# Redesigning a nanobody against an AraC-type DNA-binding protein

The target was an AraC-type DNA-binding protein from Burkholderiales.

Target sequence: MANDARLLRIAGALLADPARRWSLQAWADWAGLSSRSLSRRFVAETSLRFTAWTQRVRLLRSLEWLADGQPVTRVALELGYDSVSAFIALFKRERGRTPAAYFGRQAAPVGHSGPKLT

Starting nanobody, numbered sequentially along the chain: QVQLQESGGGLVQAGGSLRLSCAASGNISKISRSGWYRQAPGKEREFVASISVLGTAEYADSVKGRFTISRDNAKNTVYLQMNSLKPEDTAVYYCAVREAGSSPYASEFDYWGQGTQVTVSS

Structure prediction before any mutation:
């Protein structure tokens, strides 16, 4: 758990706009600490390296939107991917299946006729 | 490659409302976030609001509860509904958009409009 107000500010900003791909230095400058301090404190408080944590946030947000029925193309764009194929490849690497396969088997109950992933 | 056209600015009395529009044209398929900034005379440009392609909105604290950002995907247009306007809201309002794949720290937004003046009197 991040107790430092500056780390909480970074986490909040990333959750609000997960497409931000700022460098560690840019996040540190924005929050008012050194990049070394950000890196060390982030691992100490979350058990994850900063870059691993930001990638995990994007994946979790994608799961939420895909489960909500949002089109894969819009989710990719929301997360800052300029290629749907790039997002699909990342998702498959992290979850073991494409978004369509992942949610088609879990989020689409038998007999459901609504929008994809509703 | 992306052109932005603001409209809807003008003069309004305090407590009044205005709706700003920003129409985007050109190569717009990669726009991931659209927003509004403002700049009052002698002050730095400041964030007002932004909205993602999926409709996730973000607001500056000074405008929360009074301003609403929205989008019309069919018209490629973003709106800023400004209610309960105060003299402090007087500024040039700029539309801005961010393309997916961009990550510059100093500029969250890649394309900017020319601005529209909003003046709140009394």
């Amino acid at each position: 758990m991040a107790n430092d107000a500056r780390l909480l500010r970074i986490a909040g900003a990333l959750l609000a706009d997960p497409a931000r791909r700022w460098s560690l230095q840019a996040w540190a400058d924005w929050a008012g600490l050194s990049s070394r301090s950000l890196s060390r404190r982030f691992v100490a408080e979350t058990s994850l390296r900063f870059t691993a944590w930001t990638q995990r946030v994007r994946l979790l947000r994608s799961l939420e939107w895909l489960a909500d029925g949002q089109p894969v193309t819009r989710v990719a764009l929301e997360l800052g991917y300029d290629s749907v194929s790039a997002f699909i490849a990342l998702f498959k690497r992290e979850r073991g299946r494409t978004p369509a396969a992942y949610f088609g088997r879990q989020a689409a109950p038998v007999g459901h006729s609504g929008p994809k992933l509703t | 490659q992306v052109q932005l056209q603001e409209s809807g600015g003008g003069l309004v009395q305090a407590g009044g409302s205005l709706r700003l529009s920003c129409a985007a044209s050109g190569n717009i398929s990669k726009i991931s976030r659209s927003g509004w900034y403002r700049q009052a005379p002698g002050k730095e440009r400041e964030f007002v609001a932004s909205i993602s392609v999926l409709g996730t909105a973000e607001y500056a604290d000074s405008v929360k509860g009074r301003f609403t950002i929205s989008r019309d995907n069919a018209k490629n247009t973003v709106y800023l509904q400004m209610n309960s306007l105060k003299p402090e809201d007087t500024a040039v309002y700029y539309c801005a958009v961010r393309e997916a794949g961009s990550s510059p720290y100093a500029s969250e937004f890649d394309y900017w409009g020319q601005g529209t003046q909003v003046t709140v009197s009394s």

Nothing here was measured: every structure and every outcome is a computed prediction.

## Round 1: E to I at position 58

The binder's E58, in CDR2, rested against target A16 and formed a salt bridge with R20, while lying near the similarly charged D17. Changing it to isoleucine tightened the predicted grip, and this design became the current lead.

I58 kept the A16 contact and gave up the salt bridge. A nonpolar side chain probably suited the alanine's methyl group, and it also removed the repulsion from D17.

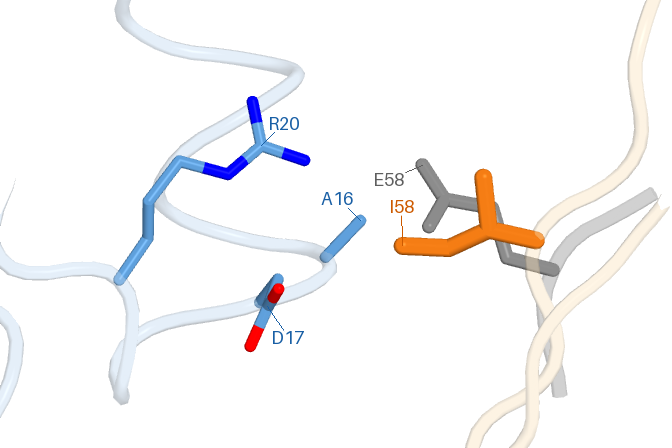
E to I at binder position 58, with the old side chain in gray, the new one in orange and target A16, D17 and R20 in blue. Only one of the repeated predictions is pictured each time, with dashes for its possible hydrogen bonds; the text follows the consensus of the predictions, so the two can differ.

## Round 2: S to D at position 52, E to D at position 108

The binder's S52, in CDR2, hydrogen-bonded to target E78. Its E108, in CDR3, lay against target R20 and W22, pairing with R20's charge close to D17. With both changed to aspartate, the target was predicted to be engaged far worse than by the current lead.

No reliable binding arrangement emerged. D52 may have repelled E78, and the shorter D108 may have fallen short of R20.

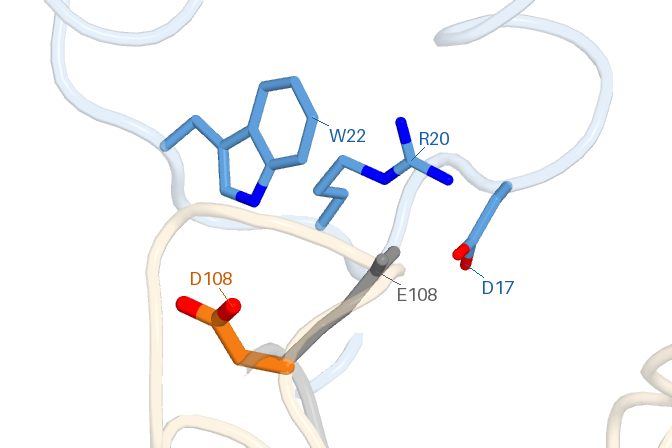
E to D at binder position 108, overlaid on the earlier design's pose beside target D17, R20 and W22.

## Round 3: S to E at position 32, T to L at position 56

Both binder residues were peripheral: S32 in CDR1 grazed target A19 and L77, and T56 in CDR2 grazed A16 and E78. The call on predicted binding was far worse.

The variant could not be placed with confidence. Either larger side chain might have crowded the interface, and E32 brought negative charge toward a site already rich in acids.

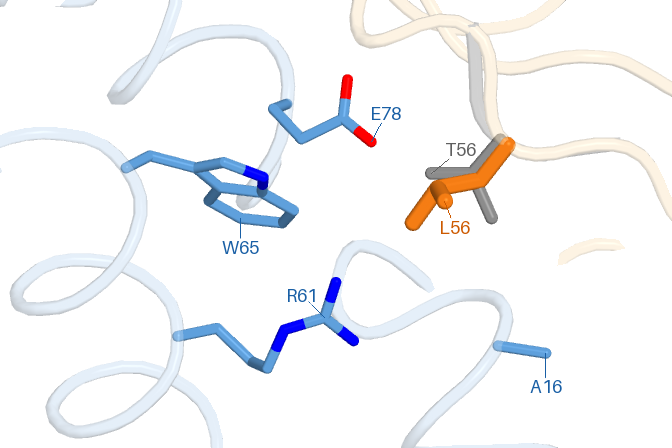
T to L at binder position 56, superimposed on the earlier design's pose near target A16, R61, W65 and E78.

## Round 4: I to R at position 58, G to Y at position 101

The binder's I58 touched target A16, while G101 in CDR3 shared a backbone-to-backbone hydrogen bond with target G80. Predicted binding moved sharply downward.

Y101 preserved that bond and added contact with target D82. R58 lost A16 and sat near the target's positive R20. Repulsion there was a plausible cause, although giving up glycine's flexibility may also have hurt.

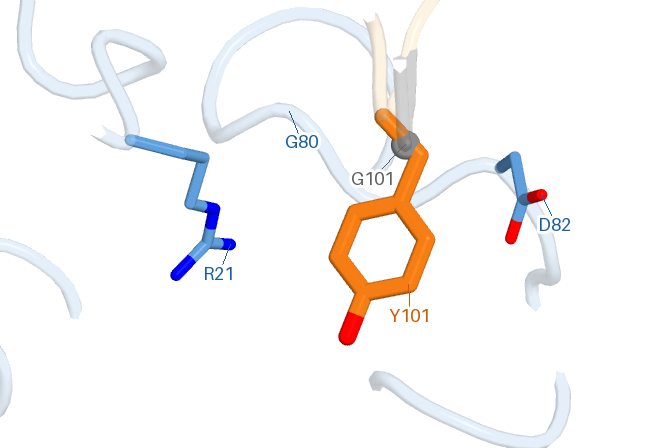
G to Y at binder position 101, with target R21, G80 and D82.

## Round 5: I to L at position 58, E to N at position 108

This round altered the binder's I58, next to target A16, and E108, which met W22 and formed a salt bridge with R20. The modelled grip loosened.

L58 still reached A16, but N108 had no lasting contact with the target. The missing salt bridge seemed the likelier explanation, though leucine was never tested alone.

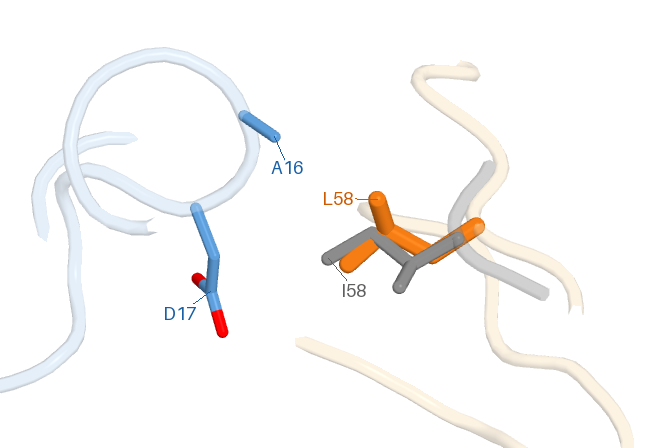
I to L at binder position 58, beside target A16 and D17.

## Round 6: S to N at position 52, E to D at position 108

In the current lead, S52 hydrogen-bonded to target E78 and E108 paired with target R20. With asparagine and aspartate in their places, computed engagement was far poorer.

There was no trustworthy pose to inspect. Asparagine is neutral, so repulsion at position 52 could not explain both this result and round 2. That position may have needed a small residue, the shorter acid at 108 may have been costly, or both.

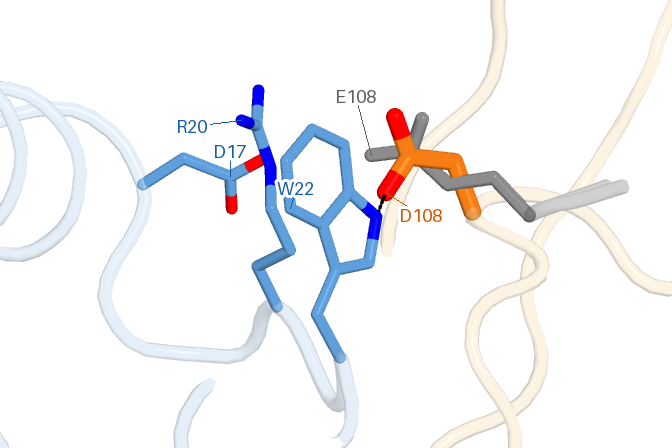
E to D at binder position 108, with target D17, R20 and W22.

## Round 7: S to G at position 103

The binder's S103, in CDR3, made no consistent contact with the target. For glycine, the predicted verdict was no real difference, and serine stayed.

G103 only brushed target R21. The serine side chain had apparently contributed little in this design.

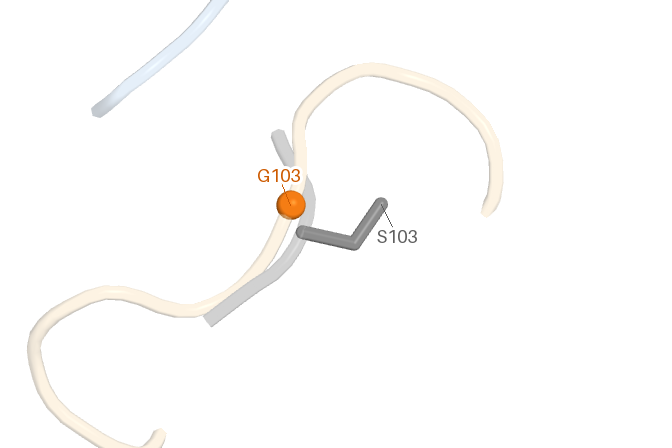
S to G at binder position 103, with no target residue near enough to draw.

## Round 8: I to F at position 58

An aromatic ring replaced the binder's isoleucine against target A16. The direction of predicted binding was downward.

F58 reached target A13 and W30 as well as A16, and binder T56 gained contact with A16 and a hydrogen bond to E78. These contacts did not explain the decline, but they showed that touching more of the target need not improve a design.

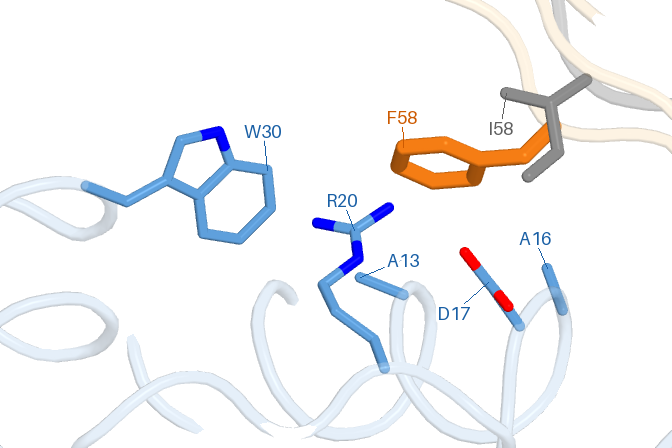
I to F at binder position 58, among target A13, A16, D17, R20 and W30.

## Round 9: T to V at position 56

The binder's T56 lightly touched target A16 and E78. Changing it to valine left the expected grip about as it was, and the change was not kept.

V56 skimmed the same residues, plus W65. Valine resembles threonine with a methyl in place of the hydroxyl, which suggested that the hydroxyl mattered little here.

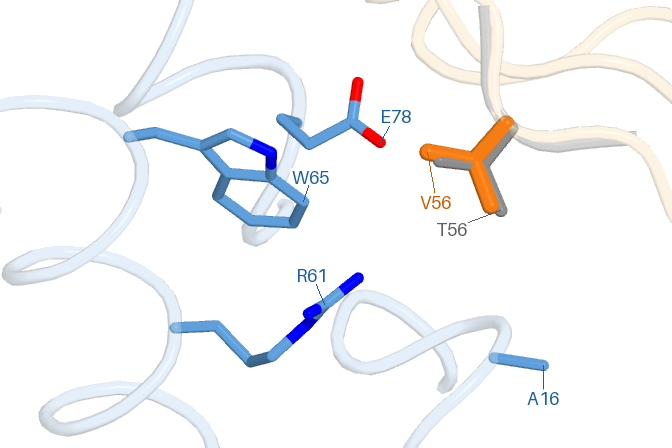
T to V at binder position 56, near target A16, R61, W65 and E78.

## Round 10: R to N at position 98

The binder's R98, in CDR3, formed a salt bridge with target D17 despite the nearby positive charge of R20. With asparagine there, the target was predicted to be held far less well.

The complex had no dependable arrangement. Because this change came alone, it singled out R98 as important, most likely because a short, neutral amide could not replace its pairing with D17.

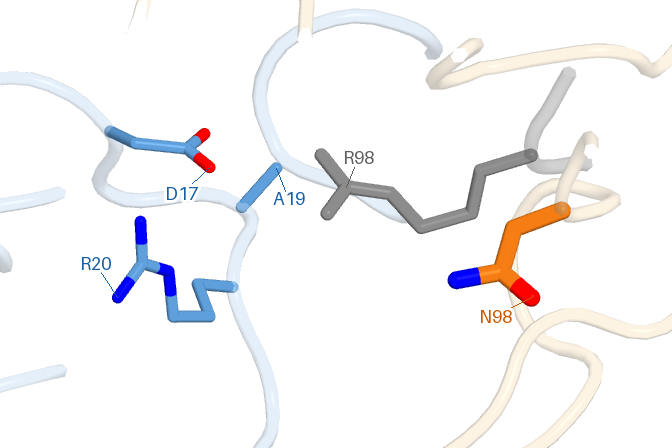
R to N at binder position 98, with target D17, A19 and R20.

## Round 11: I to N at position 58

A polar residue of similar size replaced the binder's I58, which lay on target A16. The computed call was weaker binding.

N58 made no stable contact with the target. Since it was also uncharged, the result suggested that isoleucine offered useful nonpolar packing beyond simply removing the original acid.

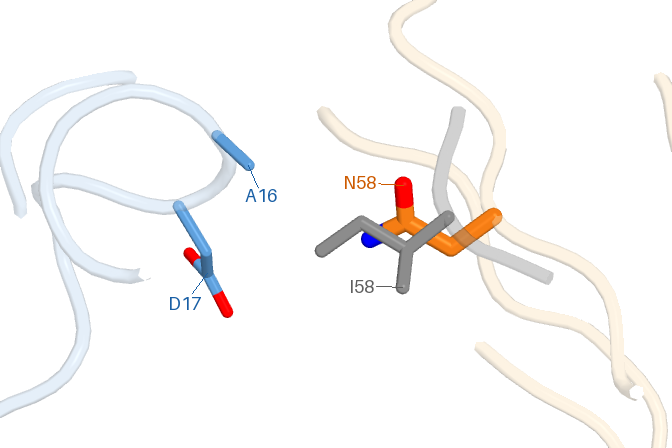
I to N at binder position 58, beside target A16 and D17.

## Round 12: R to T at position 33, G to D at position 101

The binder's R33, in CDR1, lay against target D17 in a salt bridge and hydrogen-bonded to the backbone of A16. Its G101 bonded to the backbone of target G80. Predicted binding fell steeply.

No convincing pose was found. Threonine could not supply the salt bridge, and D101 may have been repelled by target D82, so either change could have been responsible.

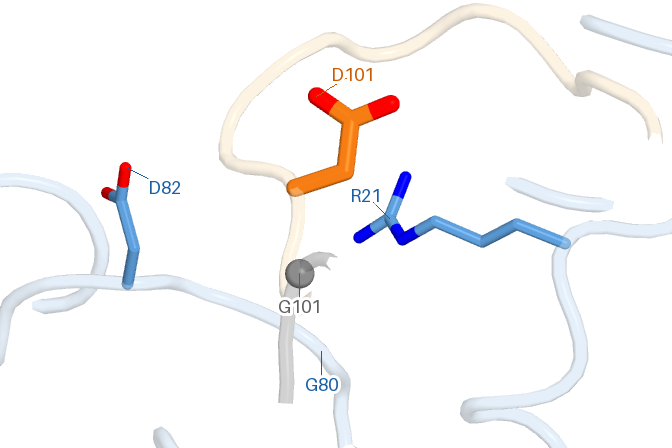
G to D at binder position 101, with target R21, G80 and D82.

## Round 13: V to Y at position 53, L to Y at position 54

In the binder's CDR2, V53 contacted target L77 and E78, while L54 nestled among W65, Q70, R74 and E78. Both had backbone hydrogen bonds to E78. The tyrosines greatly loosened the predicted grip.

Those bonds survived and Y54 kept leucine's partners, but Y53 shifted its packing to R74. Elsewhere, binder K30 and A100 lost target D82. The added bulk may have nudged the whole nanobody out of position.

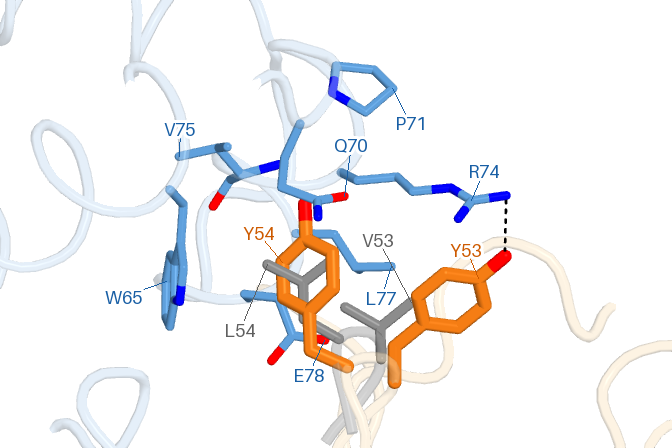
V to Y at binder position 53 and L to Y at 54, with target residues including W65, Q70, R74, L77 and E78.

## Round 14: S to T at position 29, Y to L at position 105

The binder's S29, in CDR1, just reached target L77, and Y105 in CDR3 leaned on target A26. With both changes in place, modelled engagement roughly matched the current lead, which was retained.

T29 still grazed L77, while L105 traded A26 for a faint contact with W22. Neither position appeared to carry much of the interface at this stage.

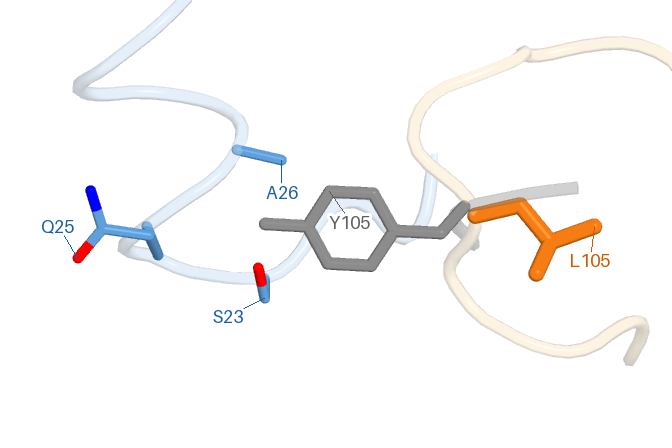
Y to L at binder position 105, near target S23, Q25 and A26.

## Round 15: R to S at position 33, R to G at position 98

Both binder arginines formed salt bridges with target D17, and R33 also bonded to the backbone of A16. The verdict was much weaker predicted binding.

The variant's placement was uncertain. In keeping with rounds 10 and 12, the likely cause was that D17 had lost its positive partners.

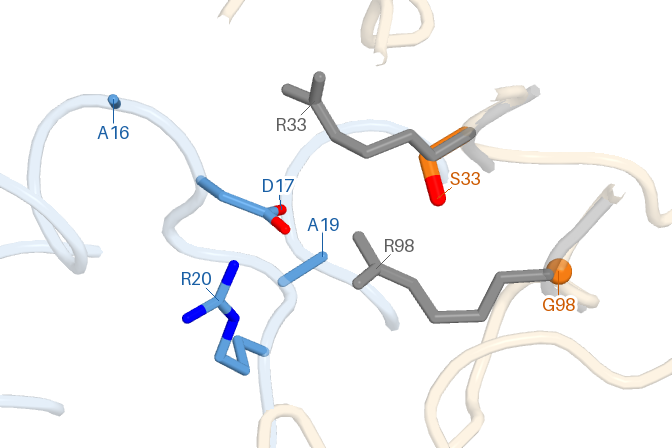
R to S at binder position 33 and R to G at 98, overlaid on the earlier design's pose with target A16, D17, A19 and R20.

## Round 16: R to K at position 33, A to V at position 100

The binder's R33 held target D17 and the A16 backbone, while A100 in CDR3 fitted against target G80, Y81 and D82. Computed binding went down.

K33 kept the salt bridge but lost the A16 bond and lay near the positive R20. V100 no longer contacted Y81. Binder V53 moved its packing from E78 to R74, I58 left A16, and G101 lost its bond to G80. Lysine may have lacked arginine's hydrogen-bonding reach, or valine may have pushed CDR3 away.

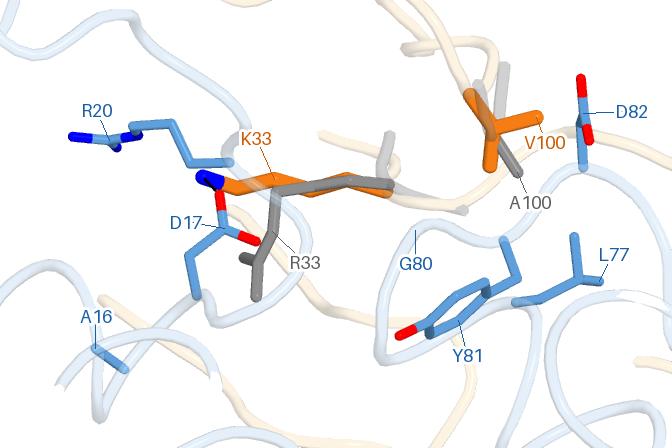
R to K at binder position 33 and A to V at 100, with target residues including A16, D17, R20, G80, Y81 and D82.

## Round 17: L to F at position 54, A to P at position 106

The binder's L54 sat among target W65, Q70, R74 and E78, whereas A106 in CDR3 had no regular partner. The changes strengthened the predicted grip, and both joined I58 in the current lead.

F54 kept leucine's contacts and added V75. P106 stayed clear of the target, though its neighbour Y105 gained target D29. Binder K30 lost its packing against D82, as did V53 against E78. The phenyl ring may have filled its patch better, or proline may have steadied CDR3; the round could not separate them.

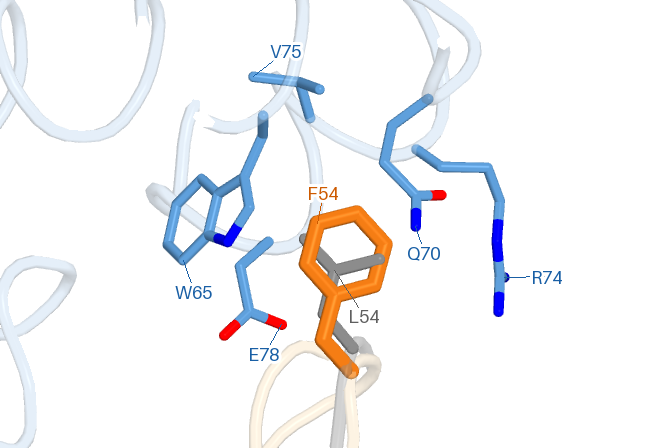
L to F at binder position 54, among target W65, Q70, R74, V75 and E78.

## Round 18: S to F at position 29, V to T at position 53

The binder's S29 skimmed target L77, while V53 rested on L77 and had a backbone hydrogen bond to E78. With phenylalanine and threonine in place, the target was predicted to be engaged better, and this became the current lead.

F29 still made only glancing contact. T53 kept valine's interactions and added a side-chain hydrogen bond to E78, while binder E108 lost contact with W22. Gaining a hydroxyl without changing shape was the likeliest benefit, although T53 was not tested alone.

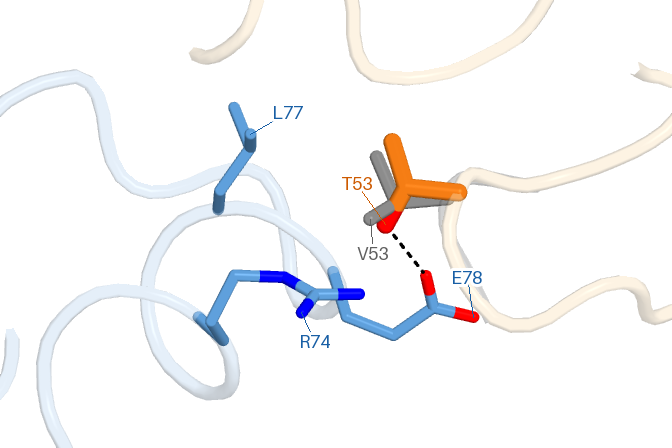
V to T at binder position 53, with target R74, L77 and E78.

## Round 19: S to T at position 32, P to W at position 104

The binder's S32 brushed target L77, and P104 in CDR3 made a backbone hydrogen bond to target W22. Predicted binding turned strongly downward, so neither change was kept.

T32 pressed against L77 and E78, while W104 only grazed W22. Binder F29, I31 and T53 picked up contacts with target R74, but S52 lost its bond to E78, and T53 lost L77 and its backbone bond to E78. The larger residues seemed to have displaced more valuable interactions than they created.

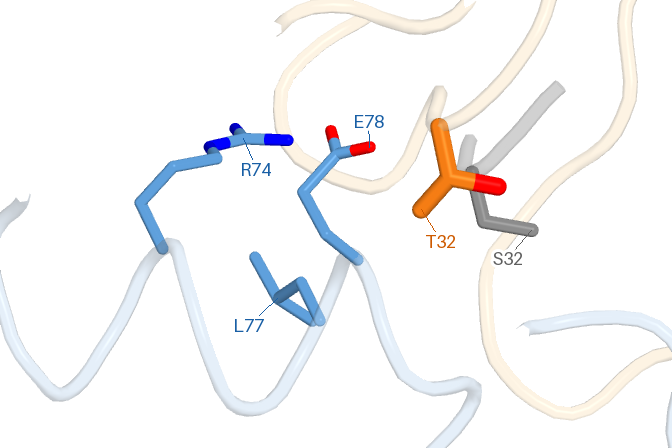
S to T at binder position 32, with target R74, L77 and E78.

## The resulting design

The best design came from round 18 and was predicted to bind far better than the start, in a confidently modelled complex. It carried S to F at position 29, V to T at 53, L to F at 54, E to I at 58 and A to P at 106.

Final sequence: QVQLQESGGGLVQAGGSLRLSCAASGNIFKISRSGWYRQAPGKEREFVASISTFGTAIYADSVKGRFTISRDNAKNTVYLQMNSLKPEDTAVYYCAVREAGSSPYPSEFDYWGQGTQVTVSS

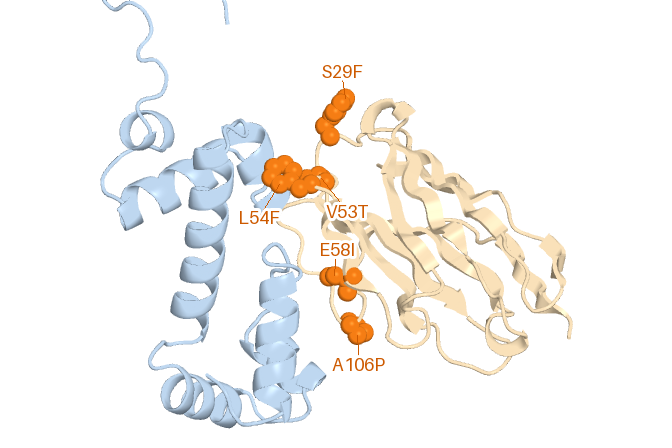
The whole final complex, with the target in pale blue, the binder in pale orange and the side chains that differ from the start as orange spheres.

## What this target wants from a binder

The predictions favored arginines at binder positions 33 and 98 to meet target D17, and glutamate at 108 to reach R20. The evidence was cleanest for R98, the only one changed alone.

Around target E78, they favored small hydroxyl-bearing residues, S52 and T53, followed by F54 against W65, Q70, R74 and V75. Opposite target A16, nonpolar isoleucine at 58 outperformed glutamate, asparagine and the bulkier phenylalanine.

In CDR3, the best model kept the small A100 and G101 against target G80, and P104 bonded to W22. Y105 lay among target W22, A26, D29 and W30, although an earlier design had tolerated leucine there. Modest changes at 56 and 103 made little difference, and the individual value of F29 and P106 remained unknown.

The predictions argued against removing D17's partners, shortening E108, placing like charges together, or adding bulk at 32, 52, 53, 100, 101 or 104, though most of those warnings came from paired changes. The designs they preferred refined the fit while preserving the salt bridges to D17 and the hydrogen bonds to E78.